A binder for this site has to cover exposed leucine, isoleucine and methionine side chains while also accommodating the acids, bases and hydrogen-bonding groups that lie among them. The surface, mostly helical with some strand and loop, belongs to the cytotoxic translational repressor of a toxin-antitoxin stability system from Desulfitobacterium.

The target sequence is: MNEFQKEGECVYLVLMTKTADRELNKLPSDIRHKIESSILGLKTWQGNIIKLSGTKNEYRLREGKYRVLFILENGTLYIAGIDDRKDVYRKRG

The binder is a 115-residue nanobody, which starts as: QVQLQESGGGLVQAGGSLRLSCAVSGIPVNRLLVYWYRQAPGKQRELVAIILPDGSTKYADSAKGRFTISRDNTKNTVYLQMDNLKPEDTAVYYCNAHTLYAEYWGQGTQVTVSS

Modelled complex:
């Protein structure tokens, strides 16, 4: 449970890593804006969110063919990377 | 540069209505996550309503059924329609907007609901 949750509120802090920021900025602008909007939705836990099995706090957010990997820690979502969903598999942890 | 300006506050009798506006300059409003917050004297700031870039909305329990957040992309403005106002709704109302990289606040607009 997110410790920043209050009655009737679900608000998370979202932080972009340098790696995720660079990956995002390589994308064409229309795709980049779509992914940015989807990542913003995570501030309220909105989106196609999947928790990665076998991990403590790793998640994926799907946007079209893309996957946004993020880590939840103490009410903060750290955006770790953006992958093409083709050939997505769990990395050995 | 991104700026937010609230307007539409004022004095209203209990049971009345107000529409607050948050005019946005410097970025298309549909690229923002926009919150309405309010803060009454001596109380913590509280979230009232949220509009996401895709247009979906969320409400605090105190606002459900009485308040409506909306957006007009051609006027680049977010609204908070407040109906059936109660004295406990008296507060300064703030719009707060987020990109992935920055957070912006307006100066606030006072809403006073008399009994």
């Amino acid at each position: 449970m997110n410790e920043f949750q209050k009655e009737g509120e679900c608000v998370y802090l979202v932080l972009m890593t340098k790696t995720a920021d660079r990956e995002l900025n390589k994308l064409p602008s229309d795709i980049r804006h779509k992914i940015e909007s989807s990542i913003l939705g995570l501030k309220t836990w909105q989106g196609n969110i999947i928790k990665l099995s076998g991990t403590k706090n790793e998640y994926r957010l799907r946007e079209g063919k893309y996957r946004v990997l993020f880590i939840l820690e103490n009410g903060t979502l750290y955006i770790a990377g953006i992958d093409d969903r083709k050939d997505v598999y769990r990395k050995r942890g | 540069q991104v700026q937010l300006q609230e307007s539409g506050g004022g004095l209203v009798q209990a049971g009345g209505s107000l529409r607050l506006s948050c005019a946005v300059s410097g970025i298309p409003v549909n690229r923002l996550l926009v919150y309405w917050y309010r803060q009454a004297p001596g109380k913590q700031r509280e979230l009232v309503a949220i509009i996401l870039p895709d247009g979906s909305t969320k409400y605090a329990d105190s606002a459900k059924g009485r308040f409506t957040i909306s957006r007009d992309n051609t006027k680049n403005t977010v609204y908070l329609q407040m109906d059936n106002l109660k004295p406990e709704d008296t507060a300064v109302y703030y719009c707060n907007a987020h990109t992935l990289y920055a957070e912006y606040w307006g100066q606030g607009t006072q809403v006073t609901v008399s009994s």

Every structure here is a prediction, and every verdict on binding is computed from those structures rather than measured. Residues are numbered sequentially along each chain, not by an antibody scheme.

In the starting model, the binder's CDR1 loop meets target V11, H33 and K43, CDR2 lies along target S37, L40, T44 and Q46, and CDR3 reaches a patch that includes target M16, I39 and L40. Each mutant carries one replacement and is compared with the parent sequence, meaning the best design up to that point.

The S56L mutant's engagement with the target is predicted to fade. In the parent, this CDR2 serine forms a hydrogen bond with target Q46. Leucine still rests against the glutamine but has no hydroxyl to offer its amide, and binder Y101 also loses contact with target M16. Nonpolar contact seems a poor substitute for the hydrogen bond, and S56 stays.

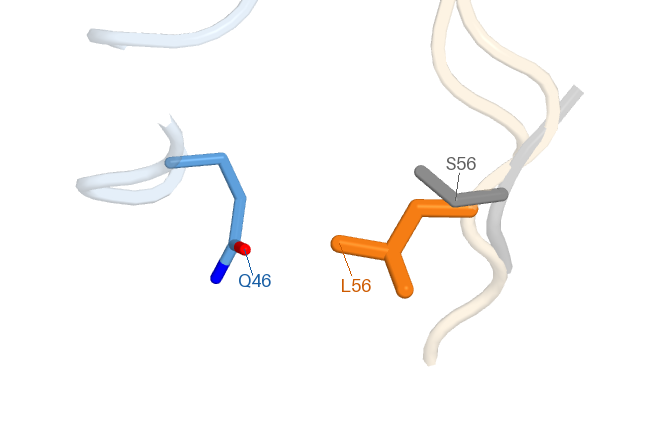
S56L beside target Q46, with the old side chain in gray, the new one in orange and the target residue in blue. Dashes in these pictures mark polar contacts in a single prediction; only those that persist from model to model count as bonds in the text.

The predicted effect of K58N on binding is strongly negative. The long CDR2 lysine lies against target T44 and Q46, whereas the asparagine mutant cannot be placed on the target with confidence. A shorter side chain may fail to reach those residues, though there is no reliable structure to check that against. The parent keeps K58.

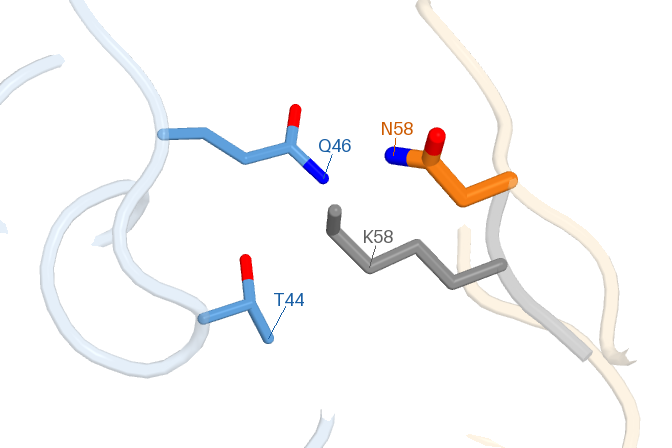
The K58N replacement, shown with target T44 and Q46.

Y35R is expected to weaken affinity for the target sharply. The binder's Y35, in CDR1, sits against target V11, a natural pairing of an aromatic ring with a small hydrocarbon side chain. With arginine, no dependable binding arrangement emerges. One plausible cost is bringing a charge up to a valine that cannot compensate for lost water. Y35 is retained.

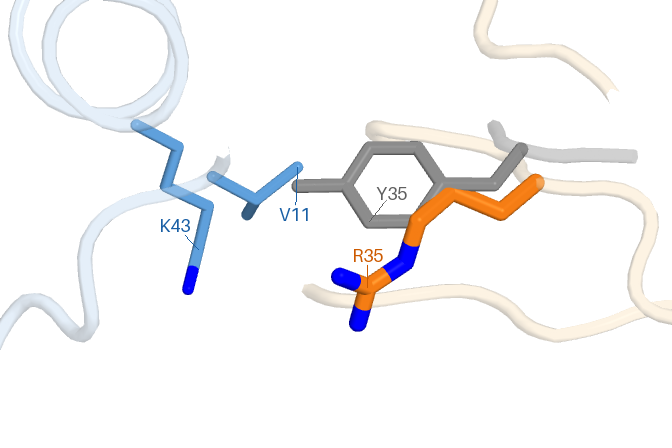
Y35R with target V11 and K43.

For I50W, the model predicts impaired binding. The CDR2 isoleucine only grazes target T44, and with tryptophan the nanobody's placement becomes uncertain. A light contact need not mean there is room for a large double ring, although crowding is only a guess here. The replacement is dropped.

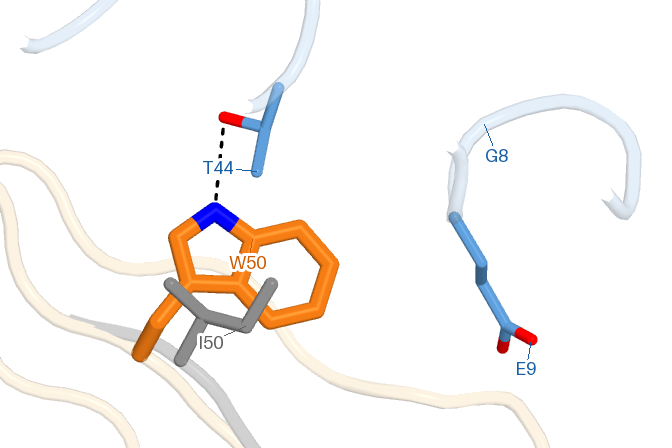
I50W with target G8, E9 and T44.

With L52H, modelled engagement with the target intensifies. The CDR2 leucine leans on target Q46; histidine keeps that contact and adds a hydrogen bond to target T44. Two contacts slip elsewhere, binder P53 with target L40 and binder K58 with target T44. A ring that can both pack and hydrogen-bond appears to suit this polar corner well enough to outweigh them. L52H joins the parent sequence.

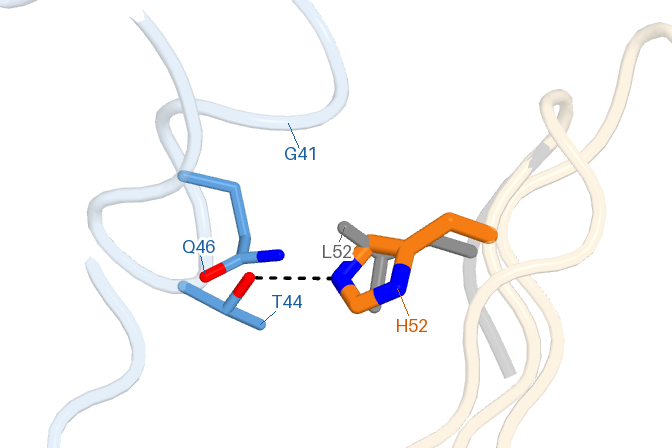
L52H alongside target G41, T44 and Q46.

H98D has a positive effect on predicted binding. The CDR3 histidine touches target K43, and aspartate preserves that contact while forming a salt bridge with the lysine. Binder K58 also regains its contact with target T44. The likely gain is from giving a positive charge a negative partner at a spot already within reach. The parent sequence now carries L52H and H98D.

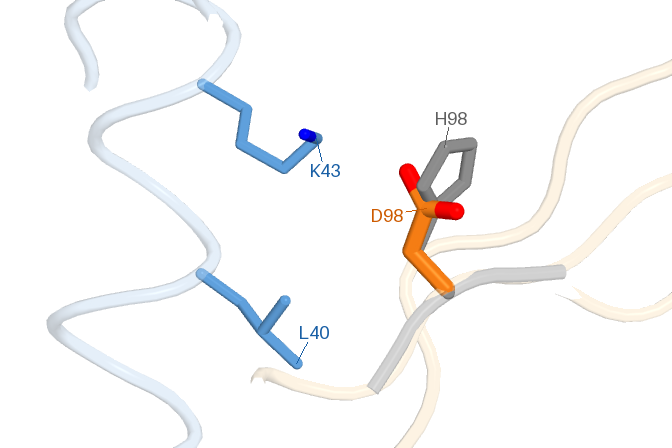
H98D alongside target L40 and K43.

L100W greatly weakens computed affinity. The CDR3 leucine nestles among target M16, E36, I39 and L40, and tryptophan touches all of these plus L24. Around target T44, binder I50 moves into contact and binder K58 trades packing for a hydrogen bond to the backbone. Meanwhile, binder Y101 loses its hydrogen bond to target D21. The bulky ring may reach farther only by displacing its neighbours, so added contact need not mean a better fit. The parent is unchanged.

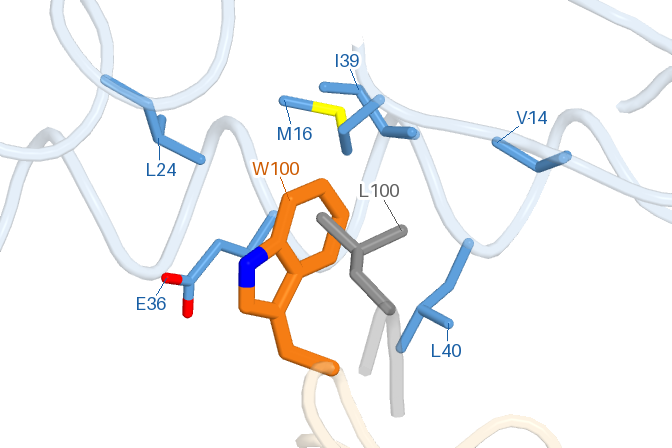
L100W among target V14, M16, L24, E36, I39 and L40.

The prediction for L100G is severely impaired binding. Glycine removes the whole side chain that met target M16, E36, I39 and L40, and the complex no longer has a trustworthy geometry. This suggests that the largely nonpolar patch needs covering, although glycine could also make CDR3 too flexible. The mutant is set aside.

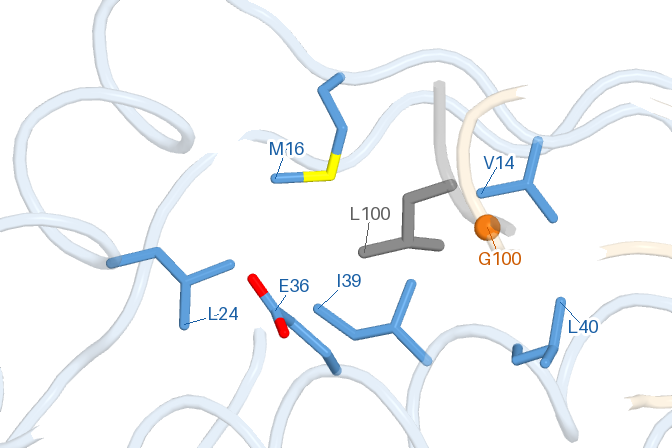
L100G among target V14, M16, L24, E36, I39 and L40.

The L33I mutant's hold on the target is expected to loosen. Leucine at this CDR1 position presses against target K43, while isoleucine only brushes target L40, K43 and T44. Binder Y101 gains contact with target M16, apparently too little to compensate. The two side chains are isomers, so the difference probably comes from shape, with isoleucine branching closer to the backbone. L33 stays.

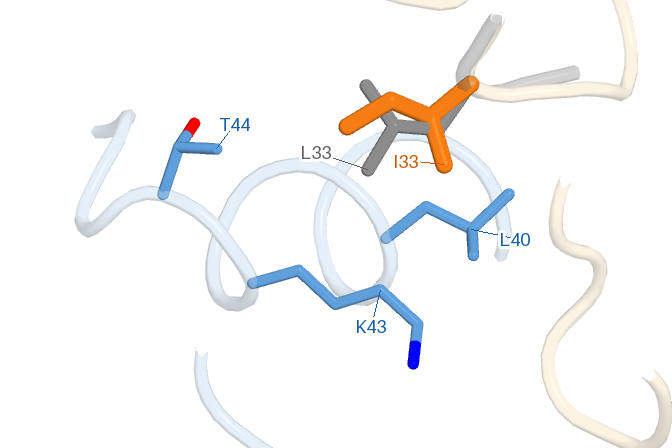
L33I next to target L40, K43 and T44.

The computed effect of P53N on binding is strongly negative. In this comparison, the parent's CDR2 proline touches both S37 and L40 of the target. Asparagine stays against S37 and hydrogen-bonds to its side chain and backbone, but lets go of L40. The new bonds may not repay the cost of stripping water from an amide, and the loop also loses the restraint of proline's ring. P53 is kept.

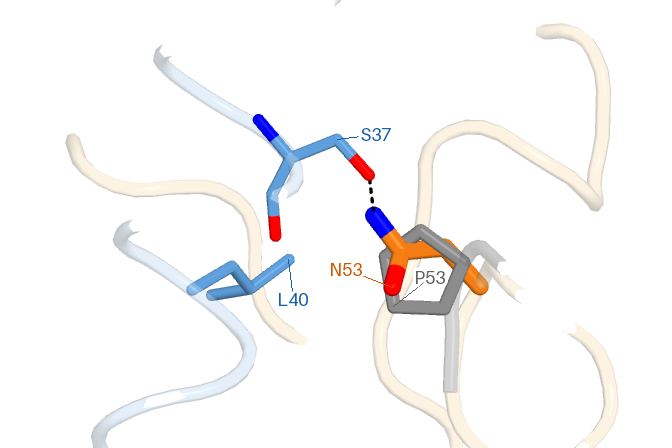
P53N next to target S37 and L40.

L100E sharply lowers predicted affinity. In place of leucine's contacts with target M16, E36, I39 and L40, the model offers no convincing way for the proteins to meet. A carboxylate here would face mostly nonpolar side chains and the like charge of target E36, and either could explain the loss. It is not carried forward.

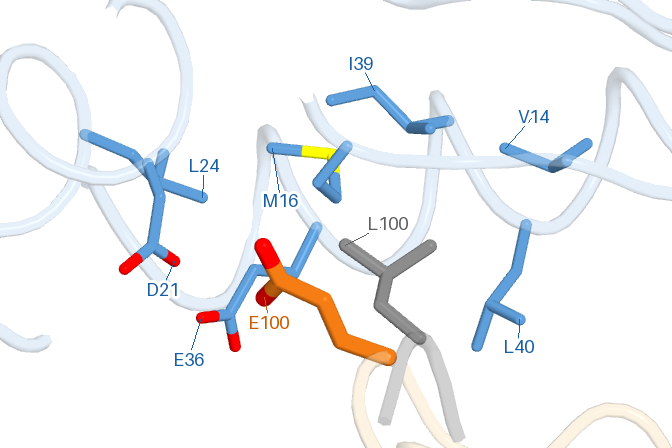
L100E laid onto the parent's pose, with target V14, M16, D21, L24, E36, I39 and L40.

Modelling L100K also gives greatly impaired binding. Lysine could in principle pair with target E36, yet no reliable complex replaces the one in which leucine meets that residue and target M16, I39 and L40. Since both signs of charge fare badly, the problem is more likely the burial of a charge than repulsion alone. The parent sequence stands.

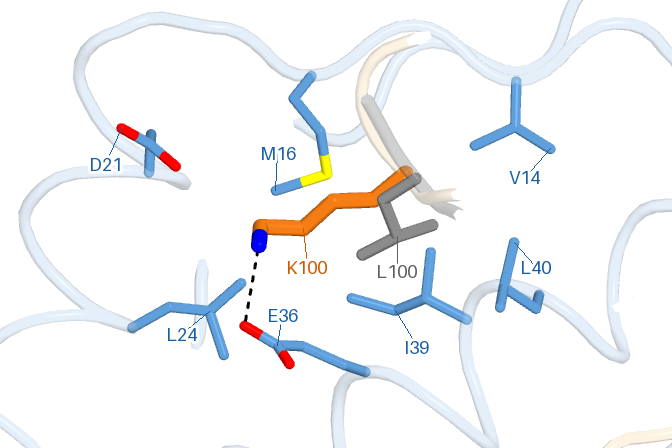
L100K with target V14, M16, D21, L24, E36, I39 and L40.

The P53V mutant's predicted engagement fades. Valine keeps proline's contact with target S37 but misses L40, while binder H52 settles against target T44. Being small and nonpolar is evidently not enough at this position, which points toward proline's particular shape or its hold on the backbone. The replacement is discarded.

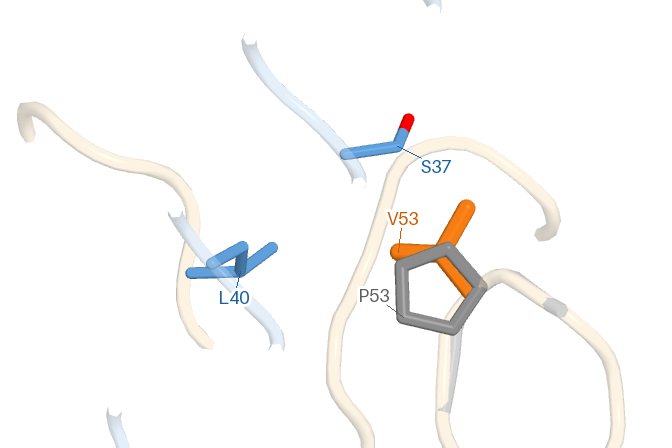
P53V beside target S37 and L40.

The effect of T99Q on modelled binding is negative. Threonine and glutamine alike make only glancing contact with target L40 from this CDR3 position, and the one change elsewhere is that binder Y101 gains contact with target M16. The contacts do not explain this result. T99 remains.

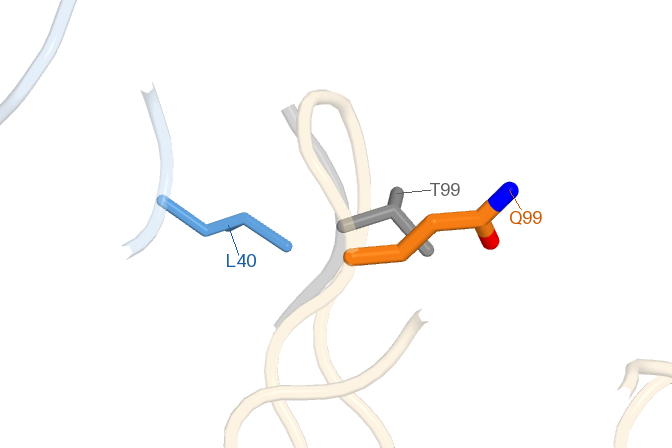
T99Q beside target L40.

P53R is predicted to weaken affinity substantially. Arginine keeps proline's contacts with target S37 and L40 and adds a hydrogen bond to S37. The losses appear farther away: binder R31 gives up both its hydrogen bond and its packing with target H33, and binder K58 leaves target T44. Fitting in a long, charged side chain seems to disturb the surrounding interface, so proline stays.

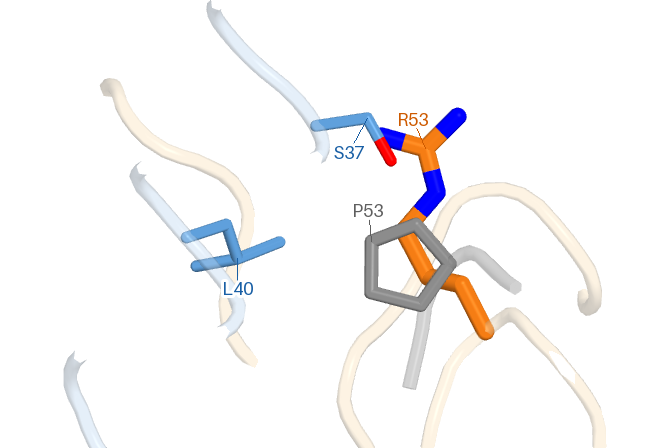
P53R with target S37 and L40.

For P53E, the model returns impaired binding. Glutamate also maintains contact with target S37 and L40 and hydrogen-bonds to S37, while binder K58 switches from packing against target T44 to bonding with its backbone. Replacements at binder position 53 thus lose ground whether or not they reach target L40. What they share is the removal of proline, whose rigidity may shape CDR2. The parent keeps it.

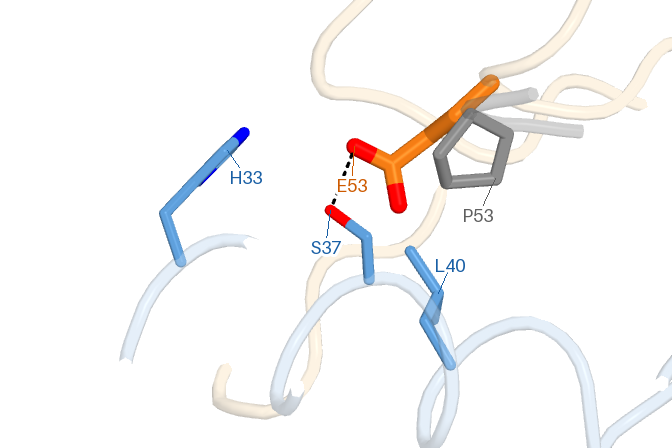
P53E with target H33, S37 and L40.

The L100V mutant's engagement with the target is predicted to intensify. Valine is one carbon smaller than leucine, yet it still touches target M16, E36, I39 and L40, and the neighbouring binder Y101 now rests on M16 too. A compact hydrophobic group may cover the patch while letting the loop sit more comfortably. The Y101 contact is unlikely to be the whole story, since it also appears with L33I and T99Q. L100V joins L52H and H98D in the parent sequence.

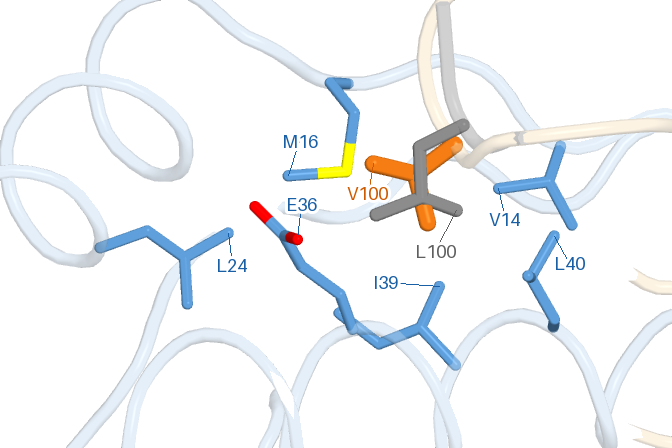
L100V among target V14, M16, L24, E36, I39 and L40.

The predicted effect of Y101K on binding is about neutral. The CDR3 tyrosine lies against target M16 and D21 and hydrogen-bonds to the aspartate. Lysine exchanges all of that for a salt bridge with D21, and the charge pairing seems roughly to offset what is lost. With no clear gain, the parent retains Y101.

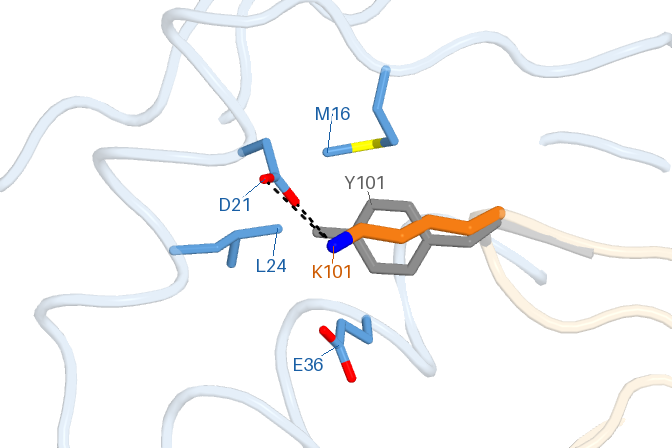
Y101K with target M16, D21, L24 and E36.

I50R is expected to weaken affinity greatly. Isoleucine sits at the very edge of contact with target V11 and T44, whereas arginine presses on T44 and forms a salt bridge with target E9. However, binder Y35 loses target V11, and binder K58 loses target T44. Taken with I50W, this suggests that a large side chain here intrudes on its neighbours, at a cost that a salt bridge cannot cover. I50 stays.

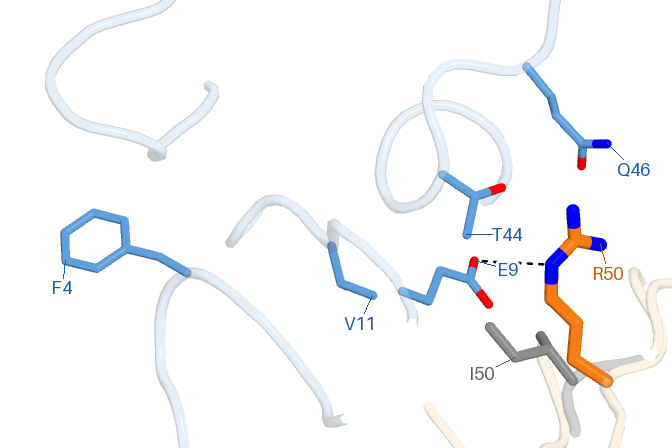
I50R with target F4, E9, V11, T44 and Q46.

The best design overall combines L52H, H98D and L100V. It is predicted to bind far better than the starting nanobody, and its interface is modelled with confidence.

Its sequence is: QVQLQESGGGLVQAGGSLRLSCAVSGIPVNRLLVYWYRQAPGKQRELVAIIHPDGSTKYADSAKGRFTISRDNTKNTVYLQMDNLKPEDTAVYYCNADTVYAEYWGQGTQVTVSS

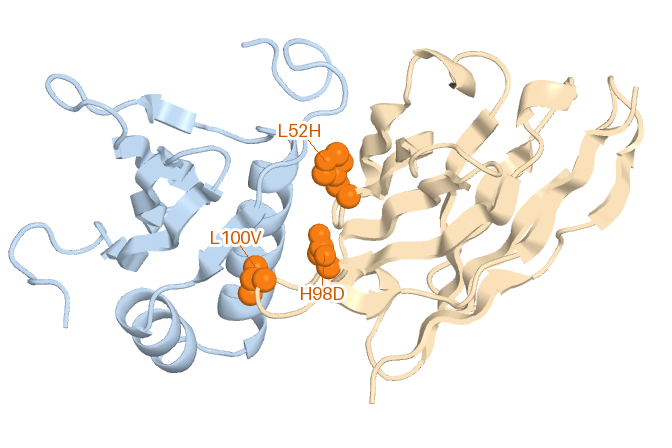
The whole final complex, with the target in pale blue, the binder in pale orange and the side chains changed by L52H, H98D and L100V as orange spheres.

For this target, the predictions favor a compact hydrophobic contact surrounded by well-matched polar ones. Binder position 100 covers target M16, E36, I39 and L40, and valine suits it best of the residues tried, followed by leucine. Aspartate at binder position 98 pairs with target K43, and histidine at 52 hydrogen-bonds to target T44 while resting on Q46. At binder position 101, either tyrosine or lysine can partner target D21.

The predictions also favor keeping the binder's supporting residues: proline at 53 against target S37 and L40, leucine at 33 against target L40 and K43, tyrosine at 35 on target V11, serine at 56 bonded to target Q46, and lysine at 58 along target T44. They argue against charge, glycine or a bulky ring at binder position 100, large side chains at 50, and glutamine in place of T99. Across this surface, a new hydrogen bond or salt bridge is no guarantee of better predicted binding, and has to be weighed against whatever the replacement disturbs.